# Substitutions at the interface of a minibinder with PhnG

A tyrosine on a β-strand, with a histidine and several arginines nearby, marked the binding site on PhnG, a protein of the bacterial phosphonate C-P lyase system.

Target sequence: MKPDKHKDPTIARRQYWMGVLARAGAPALEDALNGLDSRPAYTLLRAPETGMAMIRARADGAGRRFNLGEMTITRCSLRLEGDAPVVGHGYVAGRNRRHAELAALFDALFQADPDAELHDRIIPPLQARREEALKRQAVKTAATRVNFFTMARGQDKED

Starting 63-residue minibinder: MTKEEIVKEAGLTDEDDLYFLLSFLLLLDVIPDLDMIEYEKKGKKHIFRDLENDIEIKVKFEQ

Predicted starting complex, target first:
């Protein structure tokens, strides 16, 4: 089933900042939090919880599926304190609970920011830092890279 | 209000969870696009199938 929600411009903007938050890492999000004028108050709806994604595919488009890789995902959901029920969601790779919580928090704060003032202060610098880090990594990398489907060495059999 | 009532009032549904999880998988290049993704839920497992690339992704969260 194709999710039609991804074509809504409001949702597309939210998908973008969720991606930036997921890729920023917990230390960068902690710095952003410490830069706020006051600490936001919120209630956890789903405390950070870790899950597993298992990716399987068929070789050469034929035969049985086999495990290409496994990936941990941590998620968190929370609601900002206040009059409006603003809910934030965070999804991150790995098991970093604080990263997922902070991603959820900023997702909620950006939704509660109708003029995008907070978003525009935080997201572009985080994206710029990531792009700069990727440029430095590309300079250091000499060998051909395979995509994560082939590099994510999962079990070569599944029982 | 209880946490359960807050979650319900805030509109946290399986569809919203699915949409954001799928968006996250797309952002990580776990799936190449959304055009041919089929979805099935078996208990607590979320199963996504990319029919063009013959890829299946199973996701489960501990609760």
């Amino acid at each position: 089933m194709k999710p039609d929600k991804h074509k809504d411009p409001t949702i597309a903007r939210r998908q973008y900042w969720m991606g930036v938050l997921a890729r920023a890492g917990a230390p960068a999000l902690e710095d952003a939090l410490n830069g706020l004028d006051s600490r936001p108050a919120y209630t956890l709806l789903r405390a950070p919880e870790t899950g597993m994604a298992m990716i399987r595919a068929r070789a050469d488009g034929a035969g049985r599926r086999f495990n290409l890789g496994e990936m941990t995902i941590t998620r968190c959901s929370l609601r900002l304190e206040g009059d409006a029920p603003v809910v934030g969601h965070g999804y991150v790779a790995g098991r970093n609970r604080r990263h997922a919580e902070l991603a959820a928090l900023f997702d909620a704060l950006f939704q509660a920011d109708p003029d995008a003032e907070l978003h525009d202060r935080i997201i572009p610098p985080l994206q710029a830092r990531r792009e700069e880090a990727l440029k430095r990594q590309a300079v250091k990398t000499a060998a051909t890279r395979v995509n994560f489907f082939t590099m994510a060495r999962g079990q070569d059999k599944e029982d | 209000m209880t946490k359960e009532e807050i979650v319900k009032e805030a509109g946290l549904t399986d569809e919203d969870d699915l949409y954001f999880l799928l968006s996250f998988l797309l952002l990580l290049d776990v799936i190449p696009d959304l055009d041919m993704i089929e979805y099935e839920k078996k208990g607590k497992k979320h199963i996504f199938r990319d029919l063009e690339n013959d890829i299946e992704i199973k996701v489960k969260f501990e609760q």

All structures and outcomes were computed rather than measured, so every effect on binding is a prediction.

The binder's second helix lay across that tyrosine, PhnG Tyr91, while its third strand formed backbone hydrogen bonds with PhnG Thr50, Met52, Met54 and Arg56. All substitutions were in the binder. Each mutant was made from and compared with the reference, the best design up to that point.

## Leu21 to Trp and Val59 to Phe

With Leu21 changed to Trp and Val59 to Phe, the complex was predicted to form less readily. Leu21, in the second helix, had rested on PhnG Tyr91, and Val59, in the third strand, on PhnG Ala53. The larger rings may have crowded the interface, but the mutant could not be placed reliably.

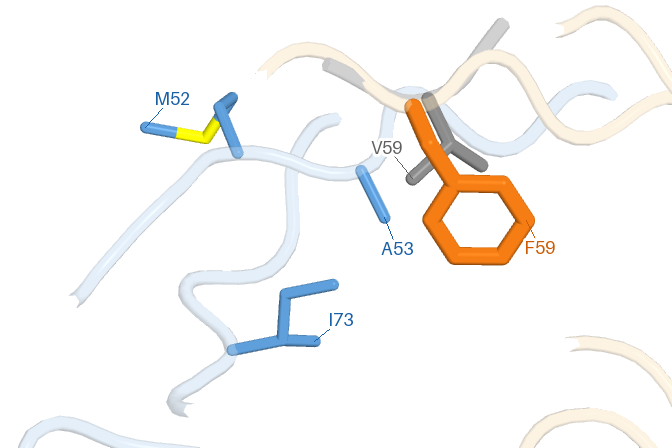
Val59 to Phe is shown with the old side chain gray, the new one orange, and PhnG Met52, Ala53 and Ile73 blue. In every panel, a dashed line is a polar contact in that particular model; some don't hold up in repeat predictions, and the text doesn't count them.

## Lys3 to Met and Glu38 to Lys

The binder carrying Lys3 to Met and Glu38 to Lys matched the reference in predicted binding. Position 3, in the first helix, had no lasting contact before or after. The first strand's Glu38 had only grazed PhnG Met1, so there was probably little to lose.

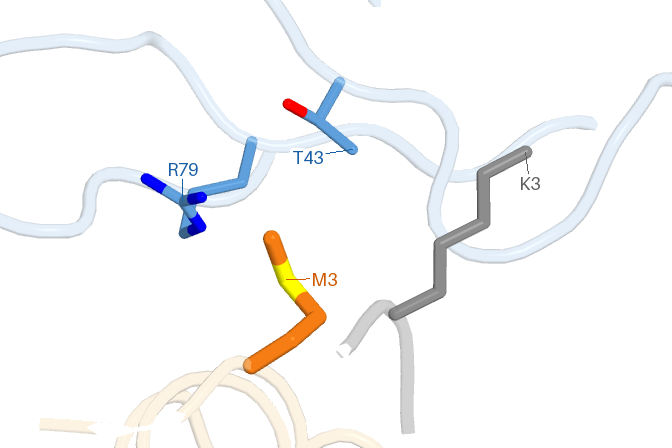
Lys3 to Met is overlaid near PhnG Thr43 and Arg79.

## Asp16 to Arg and Phe61 to Leu

In a word, the prediction for Asp16 to Arg with Phe61 to Leu was worse. Helix residue Asp16 had formed a salt bridge with PhnG Lys5, and strand residue Phe61 had covered PhnG Glu49, Gly51, Ile73, Arg75 and Tyr91. No dependable pose emerged, leaving both charge reversal and loss of the ring as possible causes.

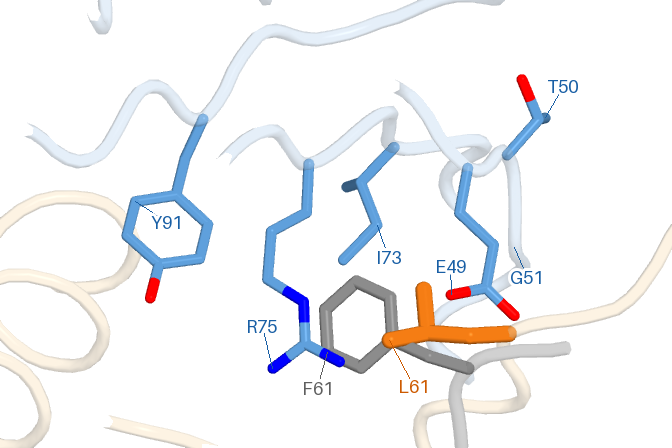
Phe61 to Leu is shown with PhnG Glu49, Ile73, Arg75 and Tyr91.

## Lys3 to Gln

The Lys3 to Gln mutant showed essentially unchanged predicted binding. Glutamine only brushed PhnG Leu45 and Arg46, consistent with a peripheral position.

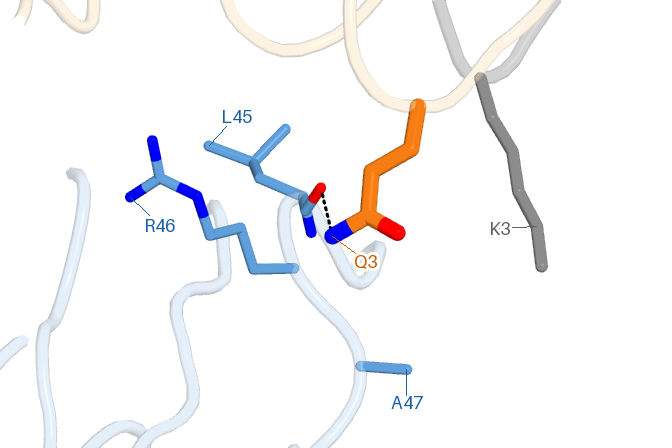
Lys3 to Gln is overlaid beside PhnG Leu45, Arg46 and Ala47.

## Thr13 to Ile

The affinity of the Thr13 to Ile mutant was estimated to be far higher than that of the reference. Loop residue Thr13 had lacked a stable contact, whereas isoleucine packed against PhnG Leu45, Arg46 and His89. Replacing a hydroxyl with hydrocarbon probably anchored the loop on this patch. The binder also shifted, bringing Asp16 onto PhnG Arg14 and Leu25 onto PhnG Ala53 and Ile73, while Leu27 lost its contacts. This mutant became the reference.

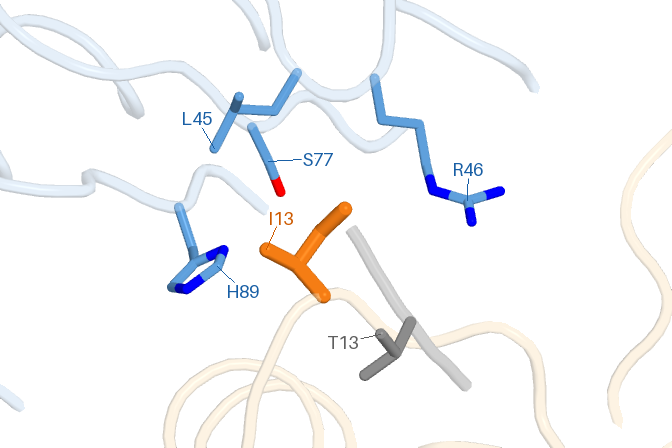
Thr13 to Ile is overlaid against PhnG Leu45, Arg46, Ser77 and His89.

## Asp17 to Tyr and Leu25 to Tyr

Between the reference and the mutant with Asp17 to Tyr and Leu25 to Tyr, the better predicted binder was the reference, by far. Asp17 had touched PhnG His89 and hydrogen-bonded to PhnG Tyr91, and Leu25 had lain on PhnG Ala53 and Ile73. In a shifted pose, both tyrosines made only glancing contact, suggesting that this helix face could not accommodate one or both rings.

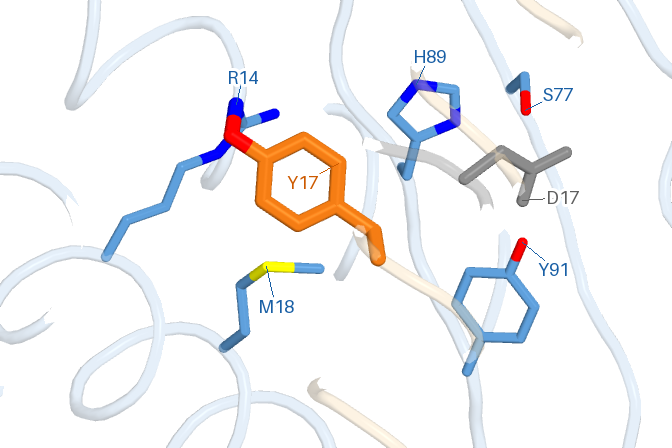
Asp17 to Tyr is shown with PhnG Arg14, His89 and Tyr91.

## Ile13 to Thr and Val59 to Ile

Upon changing Ile13 to Thr and Val59 to Ile, the complex was expected to form far less readily. Threonine hydrogen-bonded to PhnG Arg46 and still met His89 of the target, but left its Leu45. Ile59 only skimmed PhnG Ala53, where valine had packed. The earlier single substitution implicated position 13, although Ile59 may have contributed.

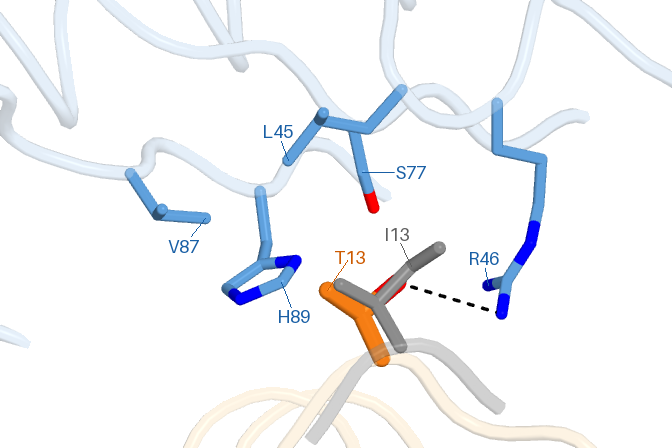
Ile13 to Thr is shown with PhnG Leu45, Arg46 and His89.

## Asp16 to Glu and Glu56 to Val

The binder with Asp16 to Glu and Glu56 to Val was predicted to fall far short of the reference. Glu16 kept the salt bridge to PhnG Arg14 but packed against PhnG His89 instead. Val56 preserved the strand pairing and lost the salt bridge to PhnG Arg56. The pose shifted, perhaps because of the longer acid at position 16, though neither substitution was isolated.

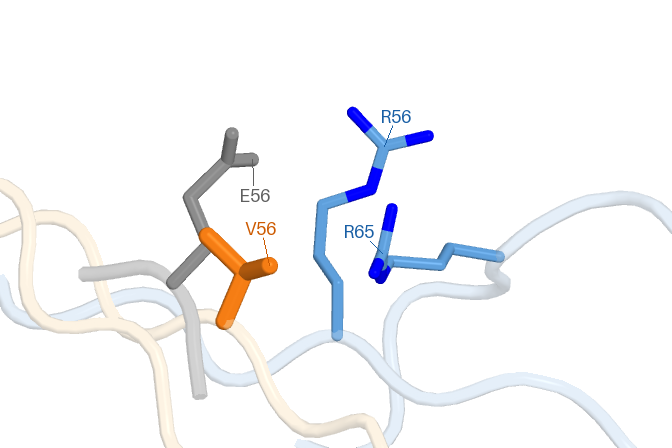
Glu56 to Val is shown with PhnG Arg56 and Arg65.

## Val30 to His and Glu56 to His

The computed effect of Val30 to His with Glu56 to His was, in short, neutral. Both positions kept their backbone hydrogen bonds, to PhnG Gln15 and Arg56 respectively. The salt bridge at position 56 was again lost, suggesting that its absence alone did not explain the preceding result.

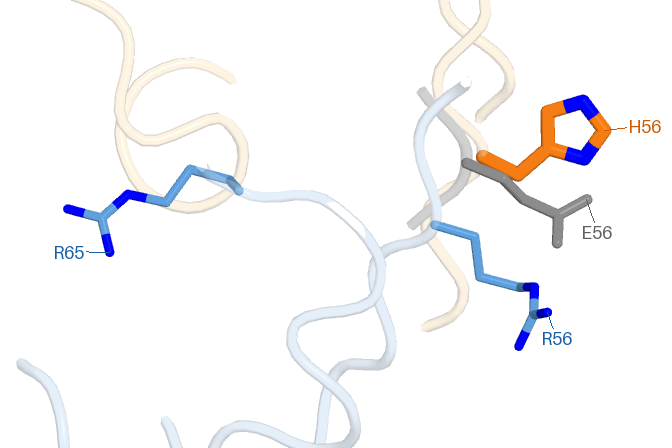
Glu56 to His is shown with PhnG Arg56 and Arg65.

## Leu28 to Tyr

The Leu28 to Tyr mutant showed reduced binding in the model. This loop position traded a backbone hydrogen bond to PhnG Gln15 for packing against PhnG Met71 and Ala93. Binder Val30 also lost its bond to that glutamine, and Leu25 left PhnG Ala53 and Ile73. These losses apparently outweighed the new contacts.

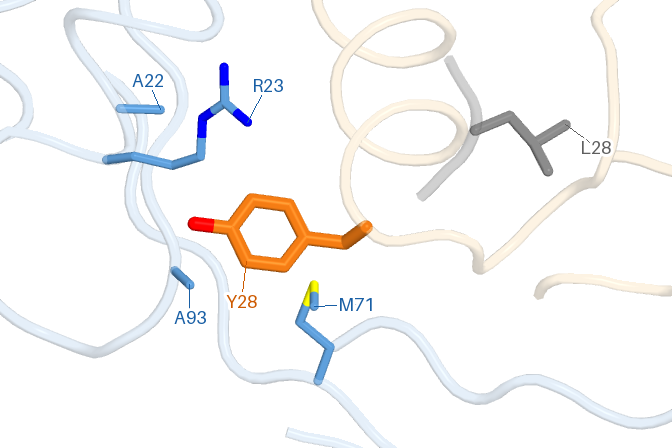
Leu28 to Tyr is overlaid near PhnG Ala22, Arg23, Met71 and Ala93.

## Leu12 to Glu and Gln63 to Lys

With Leu12 to Glu and Gln63 to Lys, estimated affinity was far below that of the reference. Leu12 had lightly touched PhnG Arg46, Arg75 and Tyr91, but glutamate found no steady partner. The terminal Lys63 gained contact with PhnG Glu49. The binder shifted and its Asp14 and Asp16 lost their bonds to PhnG His89 and Arg14, possibly because the added charge unsettled the loop.

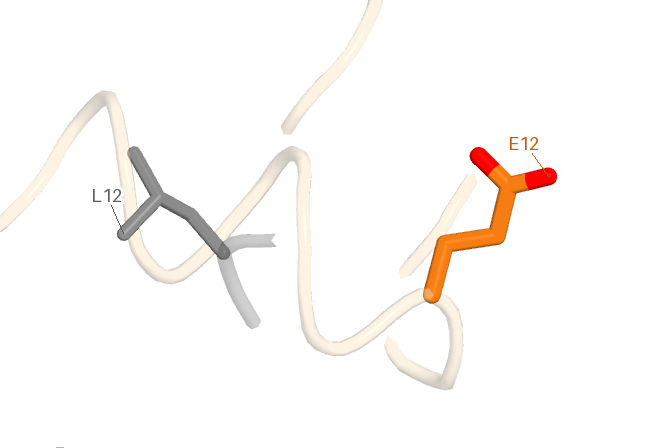
Leu12 to Glu is overlaid with no PhnG residue near enough to draw.

## Ile13 to Tyr

Of the reference and the Ile13 to Tyr mutant, the reference was predicted to bind better. Tyrosine retained PhnG Leu45 and His89 as partners but lost PhnG Arg46. A branched aliphatic side chain thus seemed to fit this patch better than either a large ring or a small polar group.

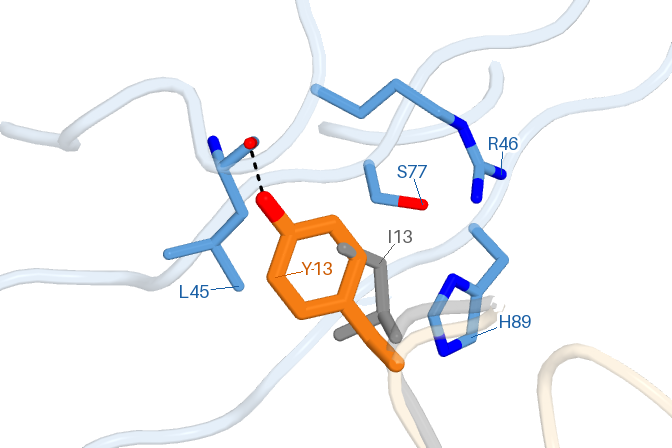
Ile13 to Tyr is shown with PhnG Leu45, Arg46, Ser77 and His89.

## Phe20 to Glu and Lys58 to Leu

After Phe20 was changed to Glu and Lys58 to Leu, the modelled complex formed about as readily. Helix residue Phe20 had lain against PhnG Arg14, Gln15 and Met18. Glutamate formed a salt bridge with that arginine and touched PhnG Met18 and Tyr91, perhaps compensating for the ring. Leu58 kept the strand pairing and removed a positive charge near PhnG Arg56.

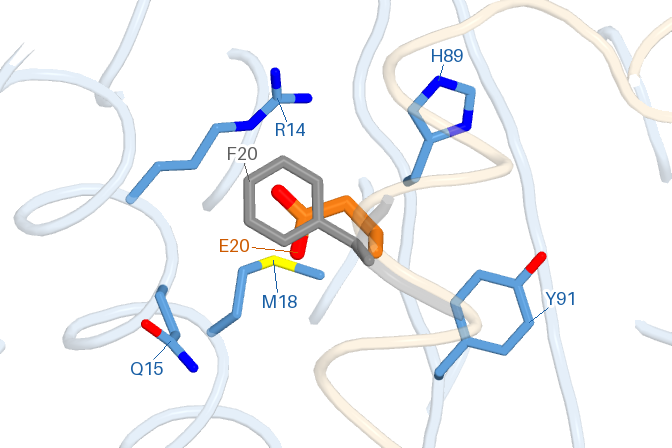
Phe20 to Glu is shown with PhnG Arg14, Gln15, Met18 and Tyr91.

## Phe20 to Thr and Asp29 to Leu

The binder with Phe20 to Thr and Asp29 to Leu was predicted to underperform the reference by a wide margin. Threonine met PhnG Met18, His89 and Tyr91 but, unlike phenylalanine and glutamate, did not engage PhnG Arg14. That may explain the loss, although loop position 29 also gave up a faint contact with PhnG Gln15.

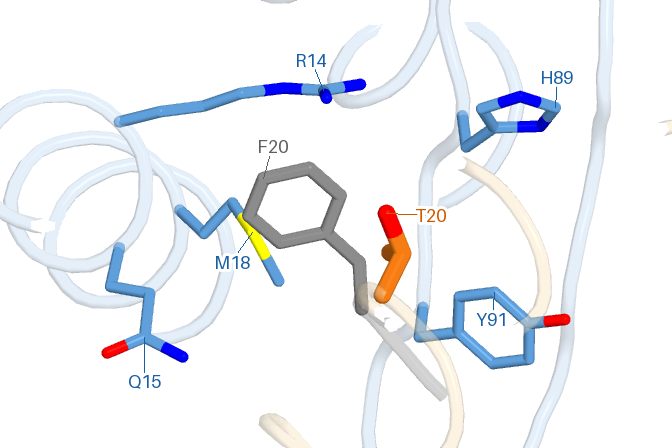
Phe20 to Thr is shown with PhnG Arg14, Met18, His89 and Tyr91.

## Ile55 to Glu and Phe61 to Asp

Put briefly, Ile55 to Glu with Phe61 to Asp was computed to be far worse. The binder's Ile55 had barely reached the target, whereas Phe61 had spanned PhnG Glu49, Thr50, Gly51, Ile73 and Arg75. Replacing that ring with a small acid near a target glutamate was a plausible cause, but no reliable pose was available to support it.

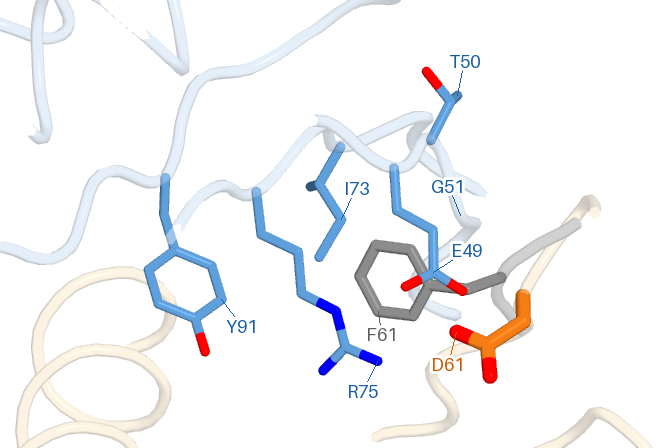
Phe61 to Asp is shown with PhnG Glu49, Ile73 and Arg75.

## Leu28 to Tyr and Ile31 to Asp

The mutant combining Leu28 to Tyr and Ile31 to Asp showed improved predicted binding and became the reference. Tyr28 lost the backbone bond to PhnG Gln15 and made no stable contact. In the same loop, position 31 moved from PhnG Ile11 to PhnG Lys7, whose charge may suit aspartate. Because Tyr28 alone had been unfavorable, the gain presumably depended on Asp31, by itself or in combination.

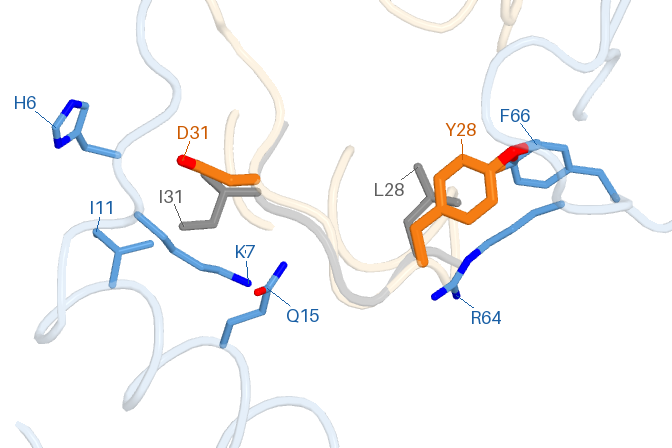
Leu28 to Tyr and Ile31 to Asp are shown with PhnG Lys7, Ile11 and Gln15.

## Leu21 to Met and Leu27 to Gly

Affinity with Leu21 to Met and Leu27 to Gly was estimated to exceed that of the reference, and both substitutions were carried forward. Methionine rested on PhnG Tyr91 as leucine had, and position 27 remained off the target. Nearby, binder Tyr19 gained a hydrogen bond to PhnG Gln15, and Phe20 reached PhnG Ile11. Flexibility from either new residue may have helped the helix settle.

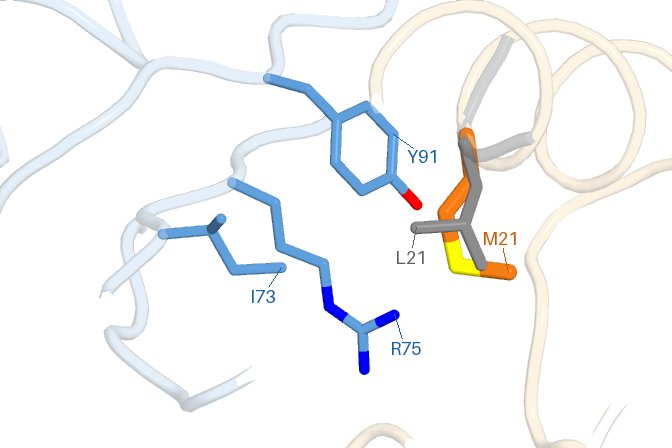
Leu21 to Met is shown with PhnG Ile73, Arg75 and Tyr91.

## Asp17 to Glu and Ile57 to Tyr

Between the reference and the mutant with Asp17 to Glu and Ile57 to Tyr, neither was clearly the better predicted binder. Glu17 kept the bonds to PhnG Arg46 and Tyr91 and added a salt bridge to PhnG Arg75. Tyr57 lay on PhnG Ile55, as isoleucine had. Contacts lost by binder Ile13 and Tyr19 may have offset the extra bridge, and the reference was retained.

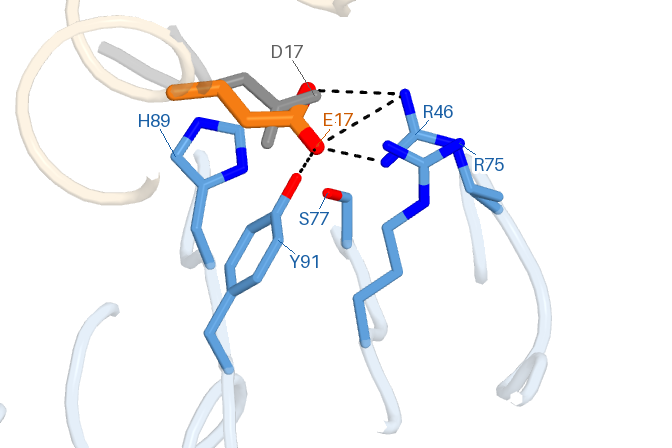
Asp17 to Glu is shown with PhnG Arg46, Arg75, His89 and Tyr91.

## Phe20 to Tyr and Phe24 to Tyr

Upon changing Phe20 to Tyr and Phe24 to Tyr, the complex was predicted to form about as readily. Both rings kept their partners, which for position 24 were PhnG Met71, Ile73, Tyr91 and Val92. Tyr24 added a hydrogen bond to the backbone of PhnG Ala93, while binder Glu52 lost its salt bridge to PhnG Lys5. The hydroxyls appeared to be tolerated but were not carried forward.

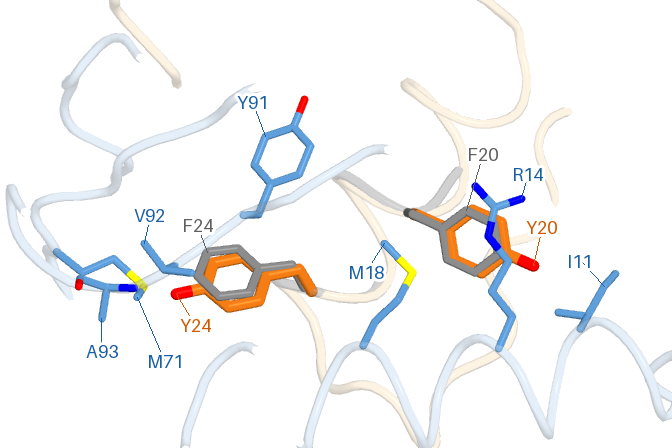
Phe20 to Tyr and Phe24 to Tyr are shown with PhnG Arg14, Met18, Met71, Tyr91 and Ala93.

## The resulting design and the preferences of PhnG

The best design carried Thr13 to Ile, Leu21 to Met, Leu27 to Gly, Leu28 to Tyr and Ile31 to Asp, and was predicted to bind far better than the starting design. In its confidently modelled interface, Tyr28 lay against PhnG Gln15, Met18 and Gly19.

Final sequence: MTKEEIVKEAGLIDEDDLYFMLSFLLGYDVDPDLDMIEYEKKGKKHIFRDLENDIEIKVKFEQ

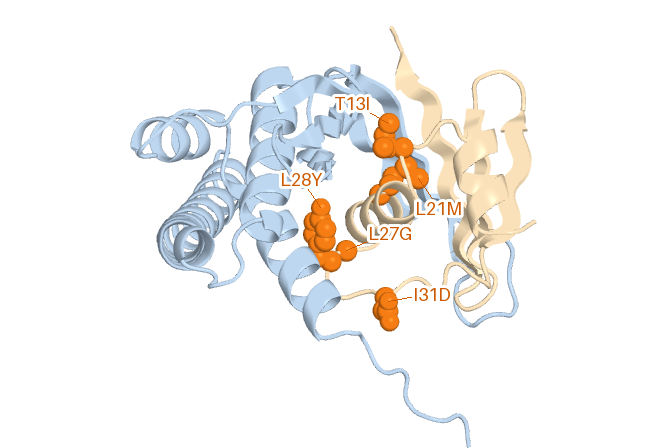
The final complex is shown with PhnG pale blue, the binder pale orange and the substituted side chains as orange spheres.

The predictions most clearly favored isoleucine at binder position 13, against PhnG Leu45, Arg46 and His89. Other preferences were less certain because they came mostly from paired substitutions. On the helix, the favored designs had aspartate at 16, either acid at 17, and a side chain at 20 able to reach PhnG Arg14. Methionine at 21, an aromatic ring at 24 and leucine at 25 covered the surface around PhnG Tyr91 and Ile73, followed by a loop with glycine at 27 and aspartate at 31. The paired strand tolerated some variation at 56 to 58, but fared best with valine at 59 and phenylalanine at 61.

The predictions disfavored threonine or tyrosine at 13, and tyrosine at 28 on its own. They also disfavored mutants that placed a charge at 12, introduced large rings at 17, 21, 25 or 59, or removed the ring at 61.